User: The target is bacterial acyl carrier protein: MKEIILSILLSIRPEAEFKQSVNFLEDGYLDSFDIIILVSELEKEFNILIPGEQVSPENFMNISTIVSLLDSLINK
The starting binder is a nanobody, numbered sequentially along its chain: QVKLEESGGGLVQAGGSLRLSCAASGRTFSRYSLGWFRQTPGKERELVAAIRASGDRTHYADSVKGRFTISRDNAKSTVYLQMNSLKPEDTAVYYCAAPLGGSLELYWGPGTQVTVSS

Backbone model:
């Protein structure tokens, strides 16, 4: 799962050091435009629907928080 | 409160054109990035196009590149999707969505139907 998420992130921002970041938004690696694309790519890859209210800095700040969000949506 | 409302959908023949509008109300509209998604019954929604708040970056799905153009008019608080060379497979409900403010929560419009007949 983490490697797939990293691949998606790099397709959006190839220059960013996502593996080393604990907060993508604070580090300036993603903006609101990138979040739109990221949500779409995650929904497509994992065959899920991400509710709009769960699109938040808390859930999208690093790879580990994204994994936790996806696990919760897949295992429903 | 921010509200998004799509308009401009309808029935059109293949090869035709439509322009969708997404009107937003609320503070600081010019600071919102916005995406157009579409959904066909029985299928998952897909991102069609997105535009950065500043307007300096756009993104398109491969299936619409060269046919669709996203643009924004911040004075009118509106984002447009110009759809040219329409095909029957473009038939879907089209939604606009925006991640708002520091919360990033995606707000969605109610959708507008686009039907392309052969």

Model: Every structure and every shift in binding described here is a computed prediction, not a measurement.

User: Could p.Ile51Thr with p.Thr58Ile boost the binder's affinity for the target?

Model: No, predicted binding stays about level. Both positions lie in the binder's CDR2 and only graze target Phe33, before and after, so the swaps of polar and nonpolar side chains seem to have little to act on. The starting design remains the best design so far.

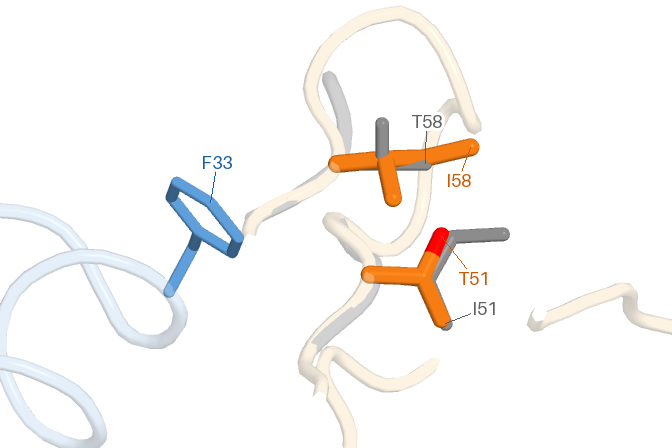
p.Ile51Thr and p.Thr58Ile beside target Phe33, with old side chains gray, new ones orange and target residues blue. Only one of the repeated predictions is pictured each time, with dashes for its possible hydrogen bonds; the text counts only contacts that most of the models share.

User: If we swap in p.Ser33Tyr and p.Ser103Ile, does the binder hold on any differently?

Model: Yes, it is predicted to lose much of its hold, and no reliable binding position emerges. Ser33 in the binder's CDR1 nestles against target Ser32 and Phe33, hydrogen bonding to the former and to the latter's backbone, while Ser103 in CDR3 merely skirts the target. Tyrosine may be too large for that snug spot, though the changes are not tested separately.

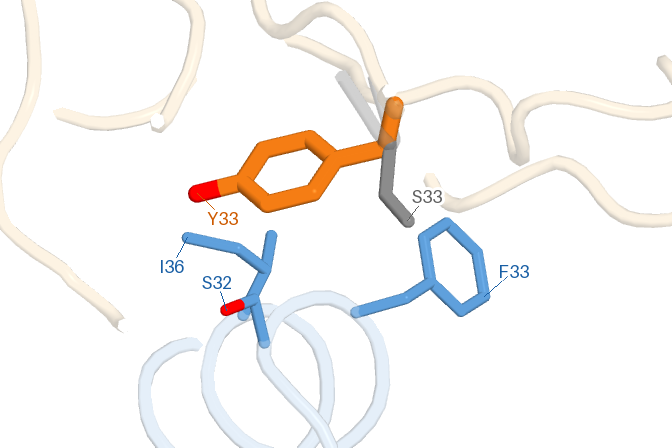
p.Ser33Tyr with target Ser32, Phe33 and Ile36.

User: Is the variant with p.Pro99Ser and p.Gly101Ser predicted to be the better binder?

Model: Yes, predicted better, and both CDR3 changes carry forward. Ser99 rests against target Ser32 and Ile36 as proline does, and Ser101 hydrogen bonds to target Ser32 where glycine has no lasting contact. Binder Leu104 gains a backbone hydrogen bond with target Ser56, and binder Phe37 reaches target Ser40. Binder Glu105 gives up its backbone bond with target Val55 but also leaves target Glu53, which may relieve repulsion between like charges. Either change could be responsible.

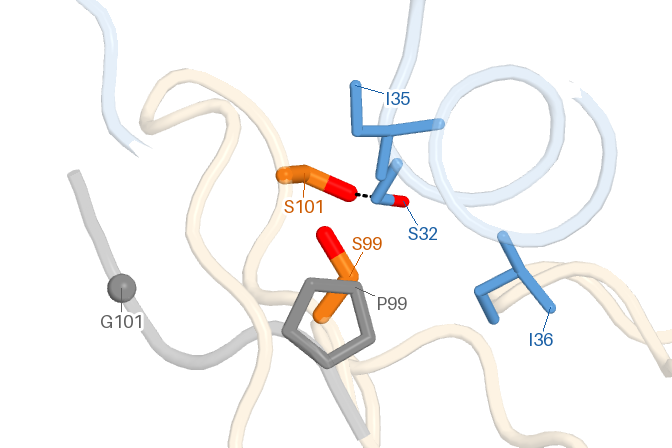
p.Pro99Ser and p.Gly101Ser with target Ser32, Ile35 and Ile36.

User: How would you describe the impact of p.Ser33Thr and p.Arg57Gln on binding?

Model: Negative, by the predictions, so neither is kept. Thr33 preserves serine's hydrogen bonds and also touches target Ile36, while Gln57 in CDR2 leans on target Phe33 as arginine does. Elsewhere, binder Ser99 loses target Ser32, and Leu104 trades its backbone bond with target Ser56 for other packing. The extra methyl group may nudge CDR3, or losing a positive charge may matter against this acidic target.

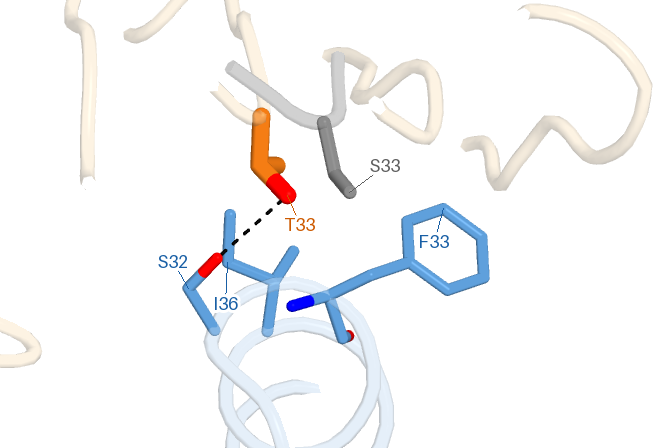
p.Ser33Thr with target Ser32, Phe33 and Ile36.

User: Could p.His59Ser with p.Leu106Ser strengthen binding?

Model: No, the pair is predicted to weaken binding greatly, leaving no dependable model of the complex. His59 in the binder's CDR2 covers target Phe33 and Ile37, and Leu106 in CDR3 lies against target Val39 and Val55. Small, polar serines would probably leave both greasy patches uncovered.

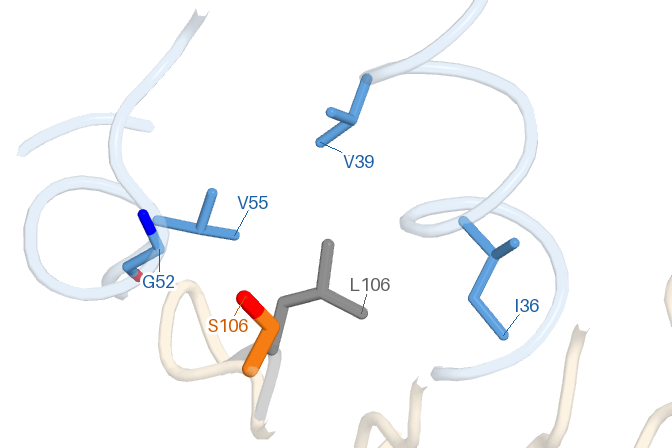
p.Leu106Ser, with the variant laid onto the earlier design's pose, near target Ile36, Val39, Gly52 and Val55.

User: With p.Ile51Leu and p.Thr58Ile, does the binder's grip change?

Model: Yes, its predicted grip is far weaker. The binder sits differently, and both positions lose their faint contact with target Phe33. Such marginal contacts do not explain so large a drop; an indirect effect on the shape of CDR2 is one possibility.

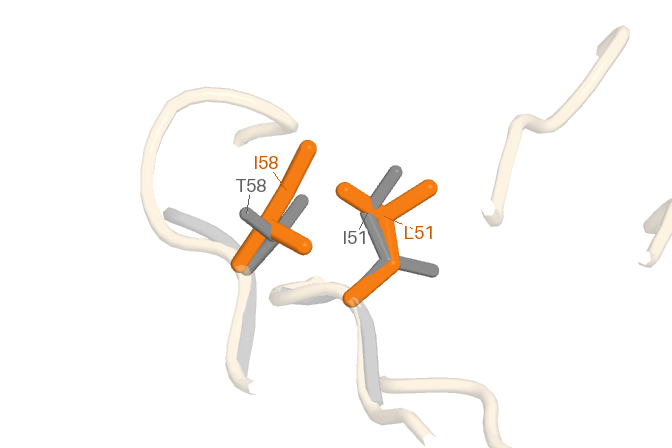
p.Ile51Leu and p.Thr58Ile, with the old binder laid onto the new pose and no target residue close enough to draw.

User: Does p.Ser99Tyr give the better binder?

Model: No, it is predicted worse. Tyrosine keeps serine's contacts with target Ser32 and Ile36 and extends to target Ile35 and Val55. But the binder's Phe37 loses target Ser40, its Leu106 loses target Val39, and its Leu104 loses the backbone bond with target Ser56. The ring appears to make room for itself at its neighbors' expense.

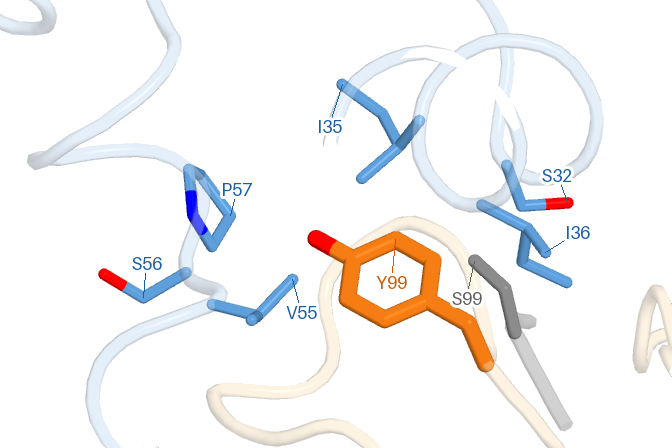
p.Ser99Tyr with target Ser32, Ile35, Ile36, Val55, Ser56 and Pro57.

User: What impact do p.Ser99Pro and p.Leu104Ile have?

Model: The predicted impact is strongly negative. Pro99 retains target Ser32 but slips off target Ile36. Ile104 keeps leucine's contacts with target Leu25 and Pro57 and spreads to target Ile35, Val55 and Phe60, though without the backbone bond to target Ser56. Rigid proline may constrain the loop unhelpfully, but this pair cannot show which change is costly.

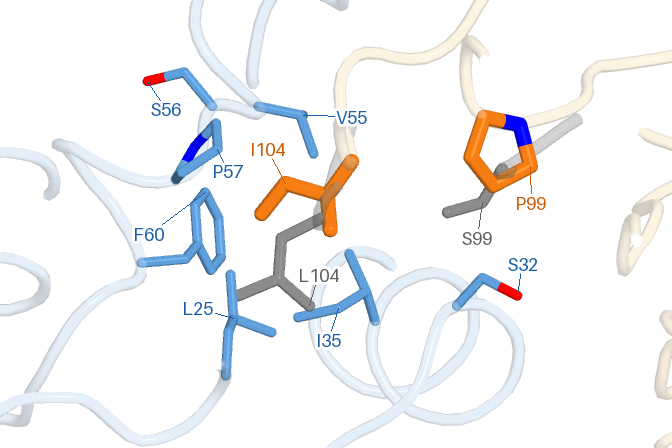
p.Leu104Ile and p.Ser99Pro with target Leu25, Ser32, Ile35, Val55, Ser56, Pro57 and Phe60.

User: Might p.Ala50Val and p.Leu100Ile raise affinity?

Model: No, predicted affinity falls sharply, and the binder adopts another orientation. Position 50 in CDR2 meets target Phe33 as either alanine or valine, while position 100 in CDR3 goes from brushing target Ser32 to brushing target Asp31. Branched valine may not fit the space that alanine occupies beside the ring.

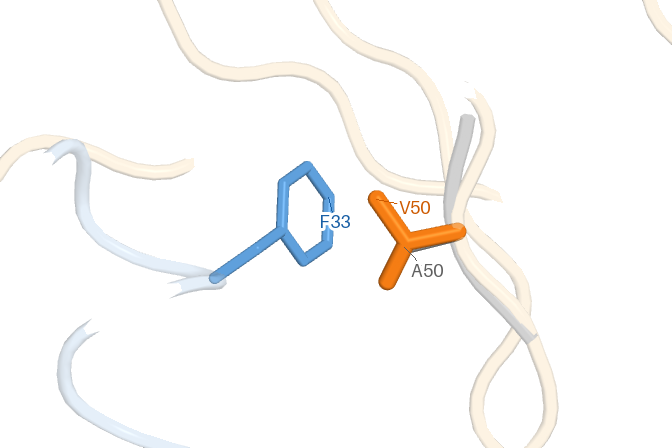
p.Ala50Val near target Phe33, with the old binder laid onto the new pose.

User: If we swap in p.Ser33Thr and p.Ala50Tyr, does the hold differ?

Model: Yes, the modelled hold is much poorer, with the binder repositioned. Thr33 hydrogen bonds to target Asp31 in place of serine's bonds to target Ser32 and Phe33. Tyr50 still touches target Phe33 and adds a hydrogen bond to target Asp34. These new bonds belong to a displaced arrangement, which suggests that extra bulk around target Phe33 disrupts the fit.

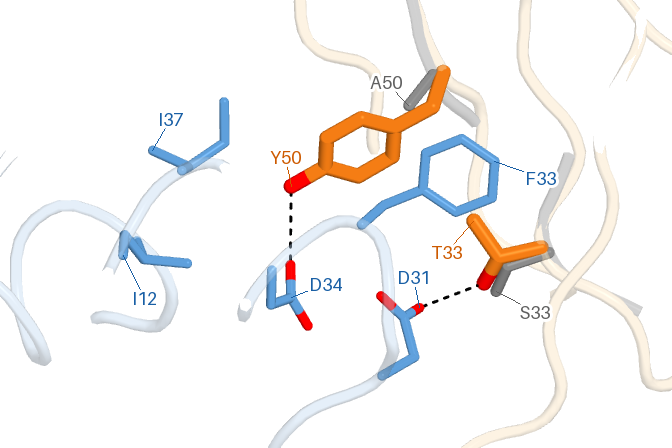
p.Ser33Thr and p.Ala50Tyr, with the old binder laid onto the new pose, near target Ile12, Asp31, Phe33, Asp34 and Ile37.

User: Is the variant with p.Ala50Ser and p.Leu104Ile expected to bind better?

Model: No, it is predicted far worse, and it docks differently. Ser50 still meets target Phe33. Ile104 stays on target Leu25 and Pro57, but its backbone bonds to target Ser32 instead of Ser56. Serine is scarcely larger than alanine, so if position 50 is the cause, polarity beside the ring may be as unwelcome as bulk.

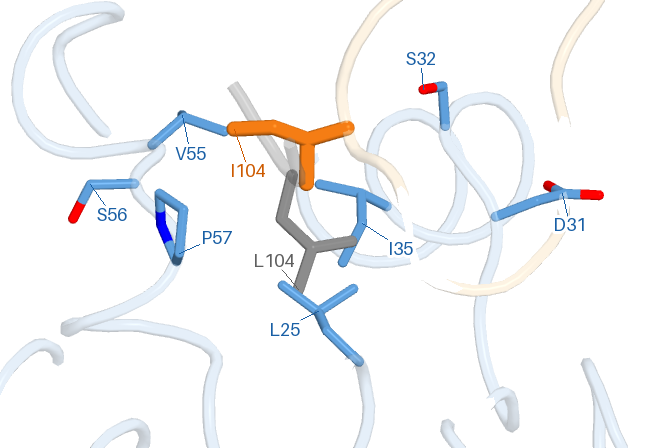
p.Leu104Ile with target Leu25, Asp31, Ser32, Ile35, Val55, Ser56 and Pro57.

User: How would you describe the effect of p.Ser33Tyr with p.Gly35Ser?

Model: Very negative, as modelled, with no trustworthy placement on the target. Tyrosine removes the small hydroxyl side chain bonded to target Ser32 and Phe33, and serine adds bulk where binder Gly35 just reaches target Ile36. Both variants containing Tyr33 fare this way, which points toward crowding, although each carries another change.

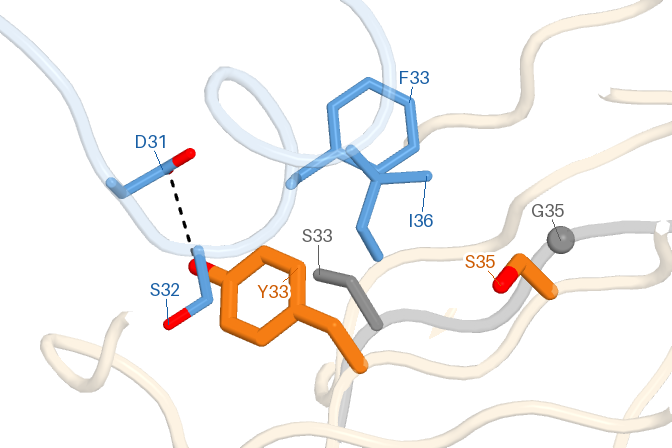
p.Ser33Tyr and p.Gly35Ser with target Asp31, Ser32, Phe33 and Ile36.

User: Could p.Ser99Leu with p.Glu105Ile boost binding?

Model: No, the pair is predicted to reduce binding. Leu99 adds target Ile35 to serine's contacts, and position 105 stays at the fringe, near target Val55. The binder's Leu47 gains a backbone bond to target Ser40 but loses target Ile36, its Arg45 loses target Leu49, and its Leu104 loses the backbone bond with target Ser56. As with tyrosine, a larger residue at 99 may unsettle the surrounding contacts.

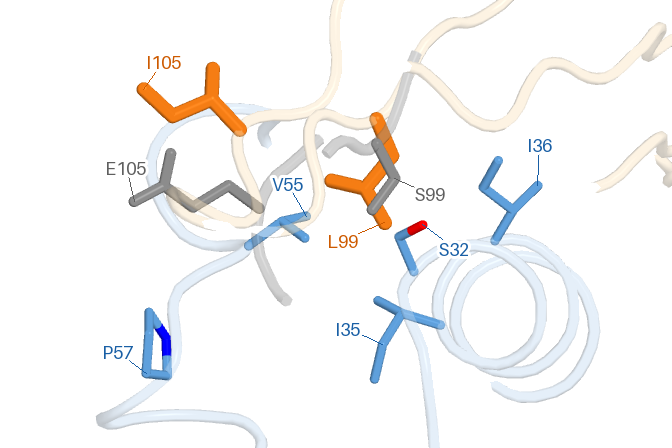
p.Ser99Leu and p.Glu105Ile with target Ser32, Ile35, Ile36, Val55 and Pro57.

User: With p.Leu100Arg and p.Leu104Tyr, does the binder hold on differently?

Model: Yes, it is predicted to hold on better, making this the best design so far. Tyr104 keeps leucine's contacts, reaches target Phe24, Leu30, Ile35 and Phe60, and hydrogen bonds to the backbone of target Leu25. Arg100, like leucine, only grazes target Ser32. Fuller coverage of the hydrophobic patch is a plausible reason, but arginine's charge could also help against an acidic protein.

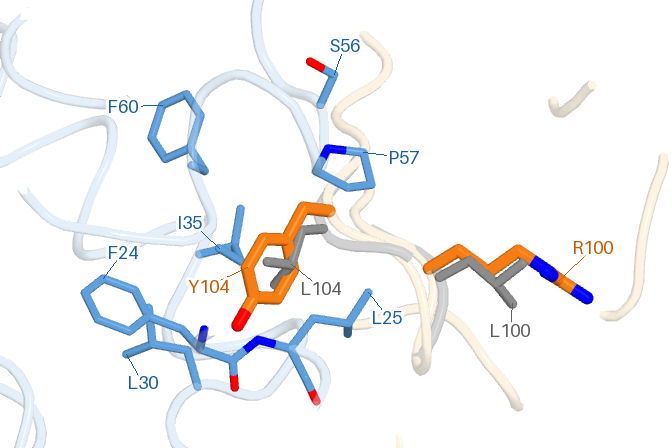
p.Leu104Tyr and p.Leu100Arg with target Phe24, Leu25, Leu30, Ile35, Ser56, Pro57 and Phe60.

User: Do p.Ala50Ser and p.Ala97Val make the better binder?

Model: No, the prediction is far worse, and no convincing complex forms. Ser50 again puts a hydroxyl where alanine's methyl meets target Phe33. Ala97, at the base of CDR3, has no consistent target contact, so valine there might disturb the binder's own packing. Every replacement of Ala50 accompanies a large loss, though always alongside another change.

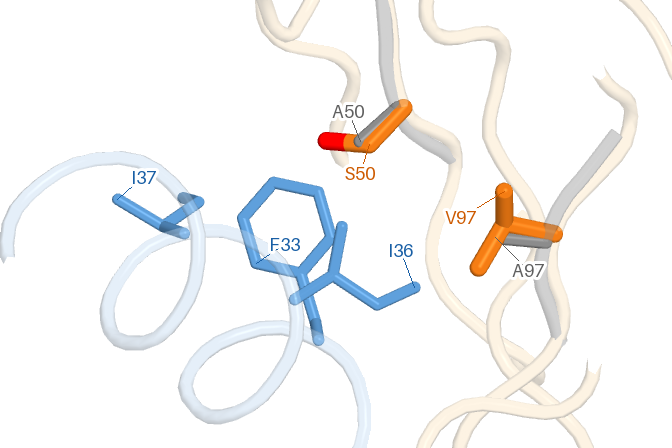
p.Ala50Ser and p.Ala97Val, with the variant laid onto the earlier design's pose, near target Phe33, Ile36 and Ile37.

User: What is the impact of p.Tyr104Ile?

Model: Positive, by the predictions, and it carries forward. Isoleucine gives up tyrosine's hydrogen bonds and its reach to target Phe24 and Leu30, but stays on target Leu25, Ile35, Pro57 and Phe60 and packs against target Val55 and Ser56. Binder Ser99 also gains a hydrogen bond to the backbone of target Ser32. A compact hydrophobic side chain apparently seats well here, so the earlier losses with Ile104 may reflect the accompanying changes or the absence of Arg100.

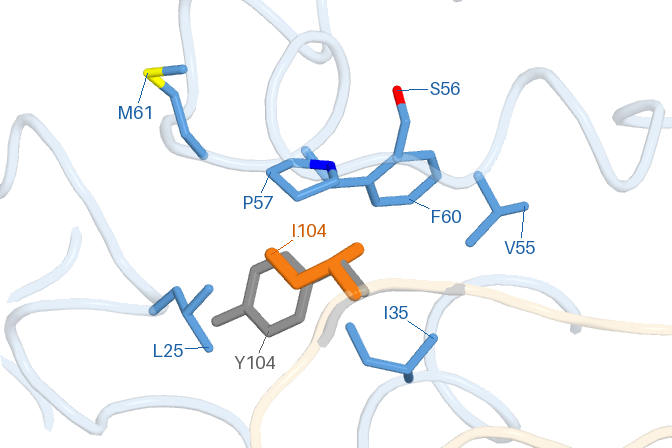
p.Tyr104Ile with target Leu25, Ile35, Val55, Ser56, Pro57, Phe60 and Met61.

User: Could p.Ile104Leu with p.Glu105Gly increase affinity?

Model: Yes, predicted affinity rises, and both are kept. Leu104 contacts target Leu25, Ser32, Ile35 and Pro57, letting go of Val55, Ser56 and Phe60. Gly105 forms a backbone hydrogen bond with target Val55, which glutamate only skims, and binder Leu106 forms another with target Gly52. Binder Ser99 and Ser101 lose their bonds to target Ser32, and Leu106 leaves target Val39. Flexible, uncharged glycine may let the two backbones pair, although its contribution is not isolated.

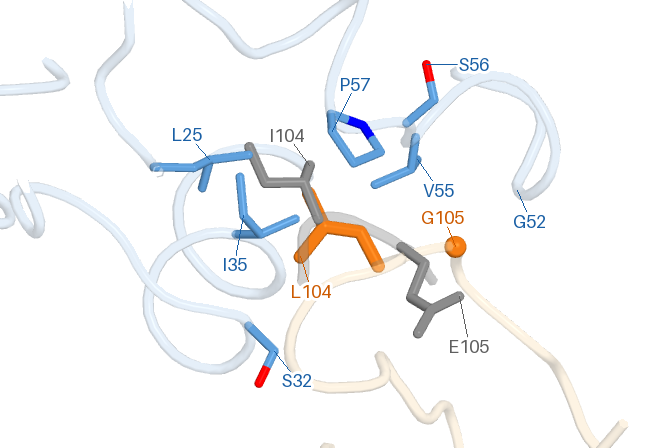
p.Ile104Leu and p.Glu105Gly with target Leu25, Ser32, Ile35, Gly52, Val55, Ser56 and Pro57.

User: If we swap in p.Arg52Tyr and p.Leu106Ser, is the hold any different?

Model: Yes, it is expected to weaken greatly, with no reliable bound arrangement. Arg52 in the binder's CDR2 lies on target Phe33 and forms a salt bridge with target Asp31, despite the nearby positive charge of target Arg13. Tyrosine cannot make that bridge, and Ser106 removes the hydrophobic side chain covering target Val55. Either loss could be enough.

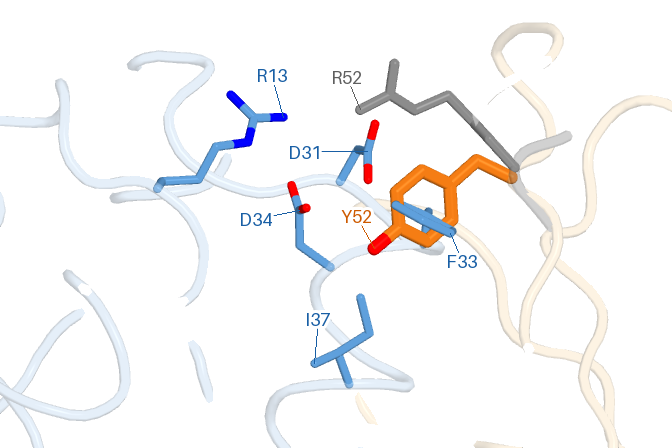
p.Arg52Tyr, with the variant laid onto the earlier design's pose, near target Arg13, Asp31, Phe33, Asp34 and Ile37.

User: Which design comes out best overall?

Model: The one carrying p.Pro99Ser, p.Leu100Arg, p.Gly101Ser and p.Glu105Gly, with position 104 back at leucine. It has a confidently modelled interface and is predicted to bind far better than the start: QVKLEESGGGLVQAGGSLRLSCAASGRTFSRYSLGWFRQTPGKERELVAAIRASGDRTHYADSVKGRFTISRDNAKSTVYLQMNSLKPEDTAVYYCAASRSGSLGLYWGPGTQVTVSS

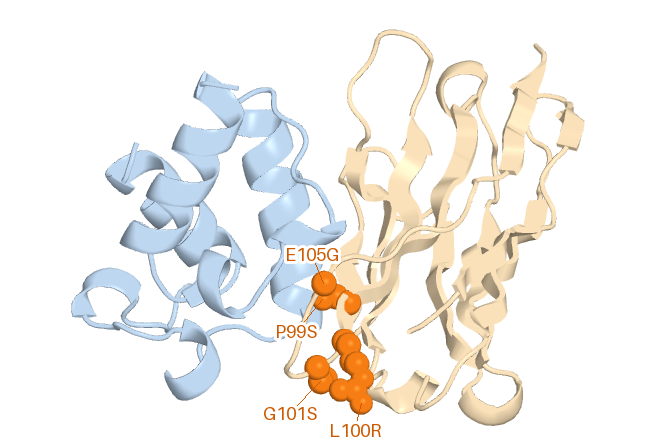
The whole final complex, with the target pale blue, the binder pale orange and side chains that differ from the start as orange spheres.

User: What does this target want from a binder?

Model: The predictions favor a close fit around target Phe33, provided by the binder's small, hydrogen-bonding Ser33 and small, nonpolar Ala50, together with Arg52, Arg57 and His59. In the framework, binder Phe37 and Leu47 cover the target helix around Ile36 and Ser40. Binder Arg45 and Arg52 supply positive charges for target Glu43 and Asp31, although the framework contacts are never tested directly.

In CDR3, they favor a small serine at 99, a hydrophobic side chain at 104 against target Leu25, Ile35 and Pro57, and glycine at 105 followed by leucine at 106, pairing with the backbone of target Val55 and Gly52. Arg100 and Ser101 arrive in improved variants, but their own contributions are uncertain.

The predictions disfavor bulk at binder positions 33 and 99, replacing Ala50, and stripping away the side chains of Arg52, His59 or Leu106, with the caution that most of this evidence comes from paired changes. Extra contacts at one position tend not to pay when they displace the rest of the interface.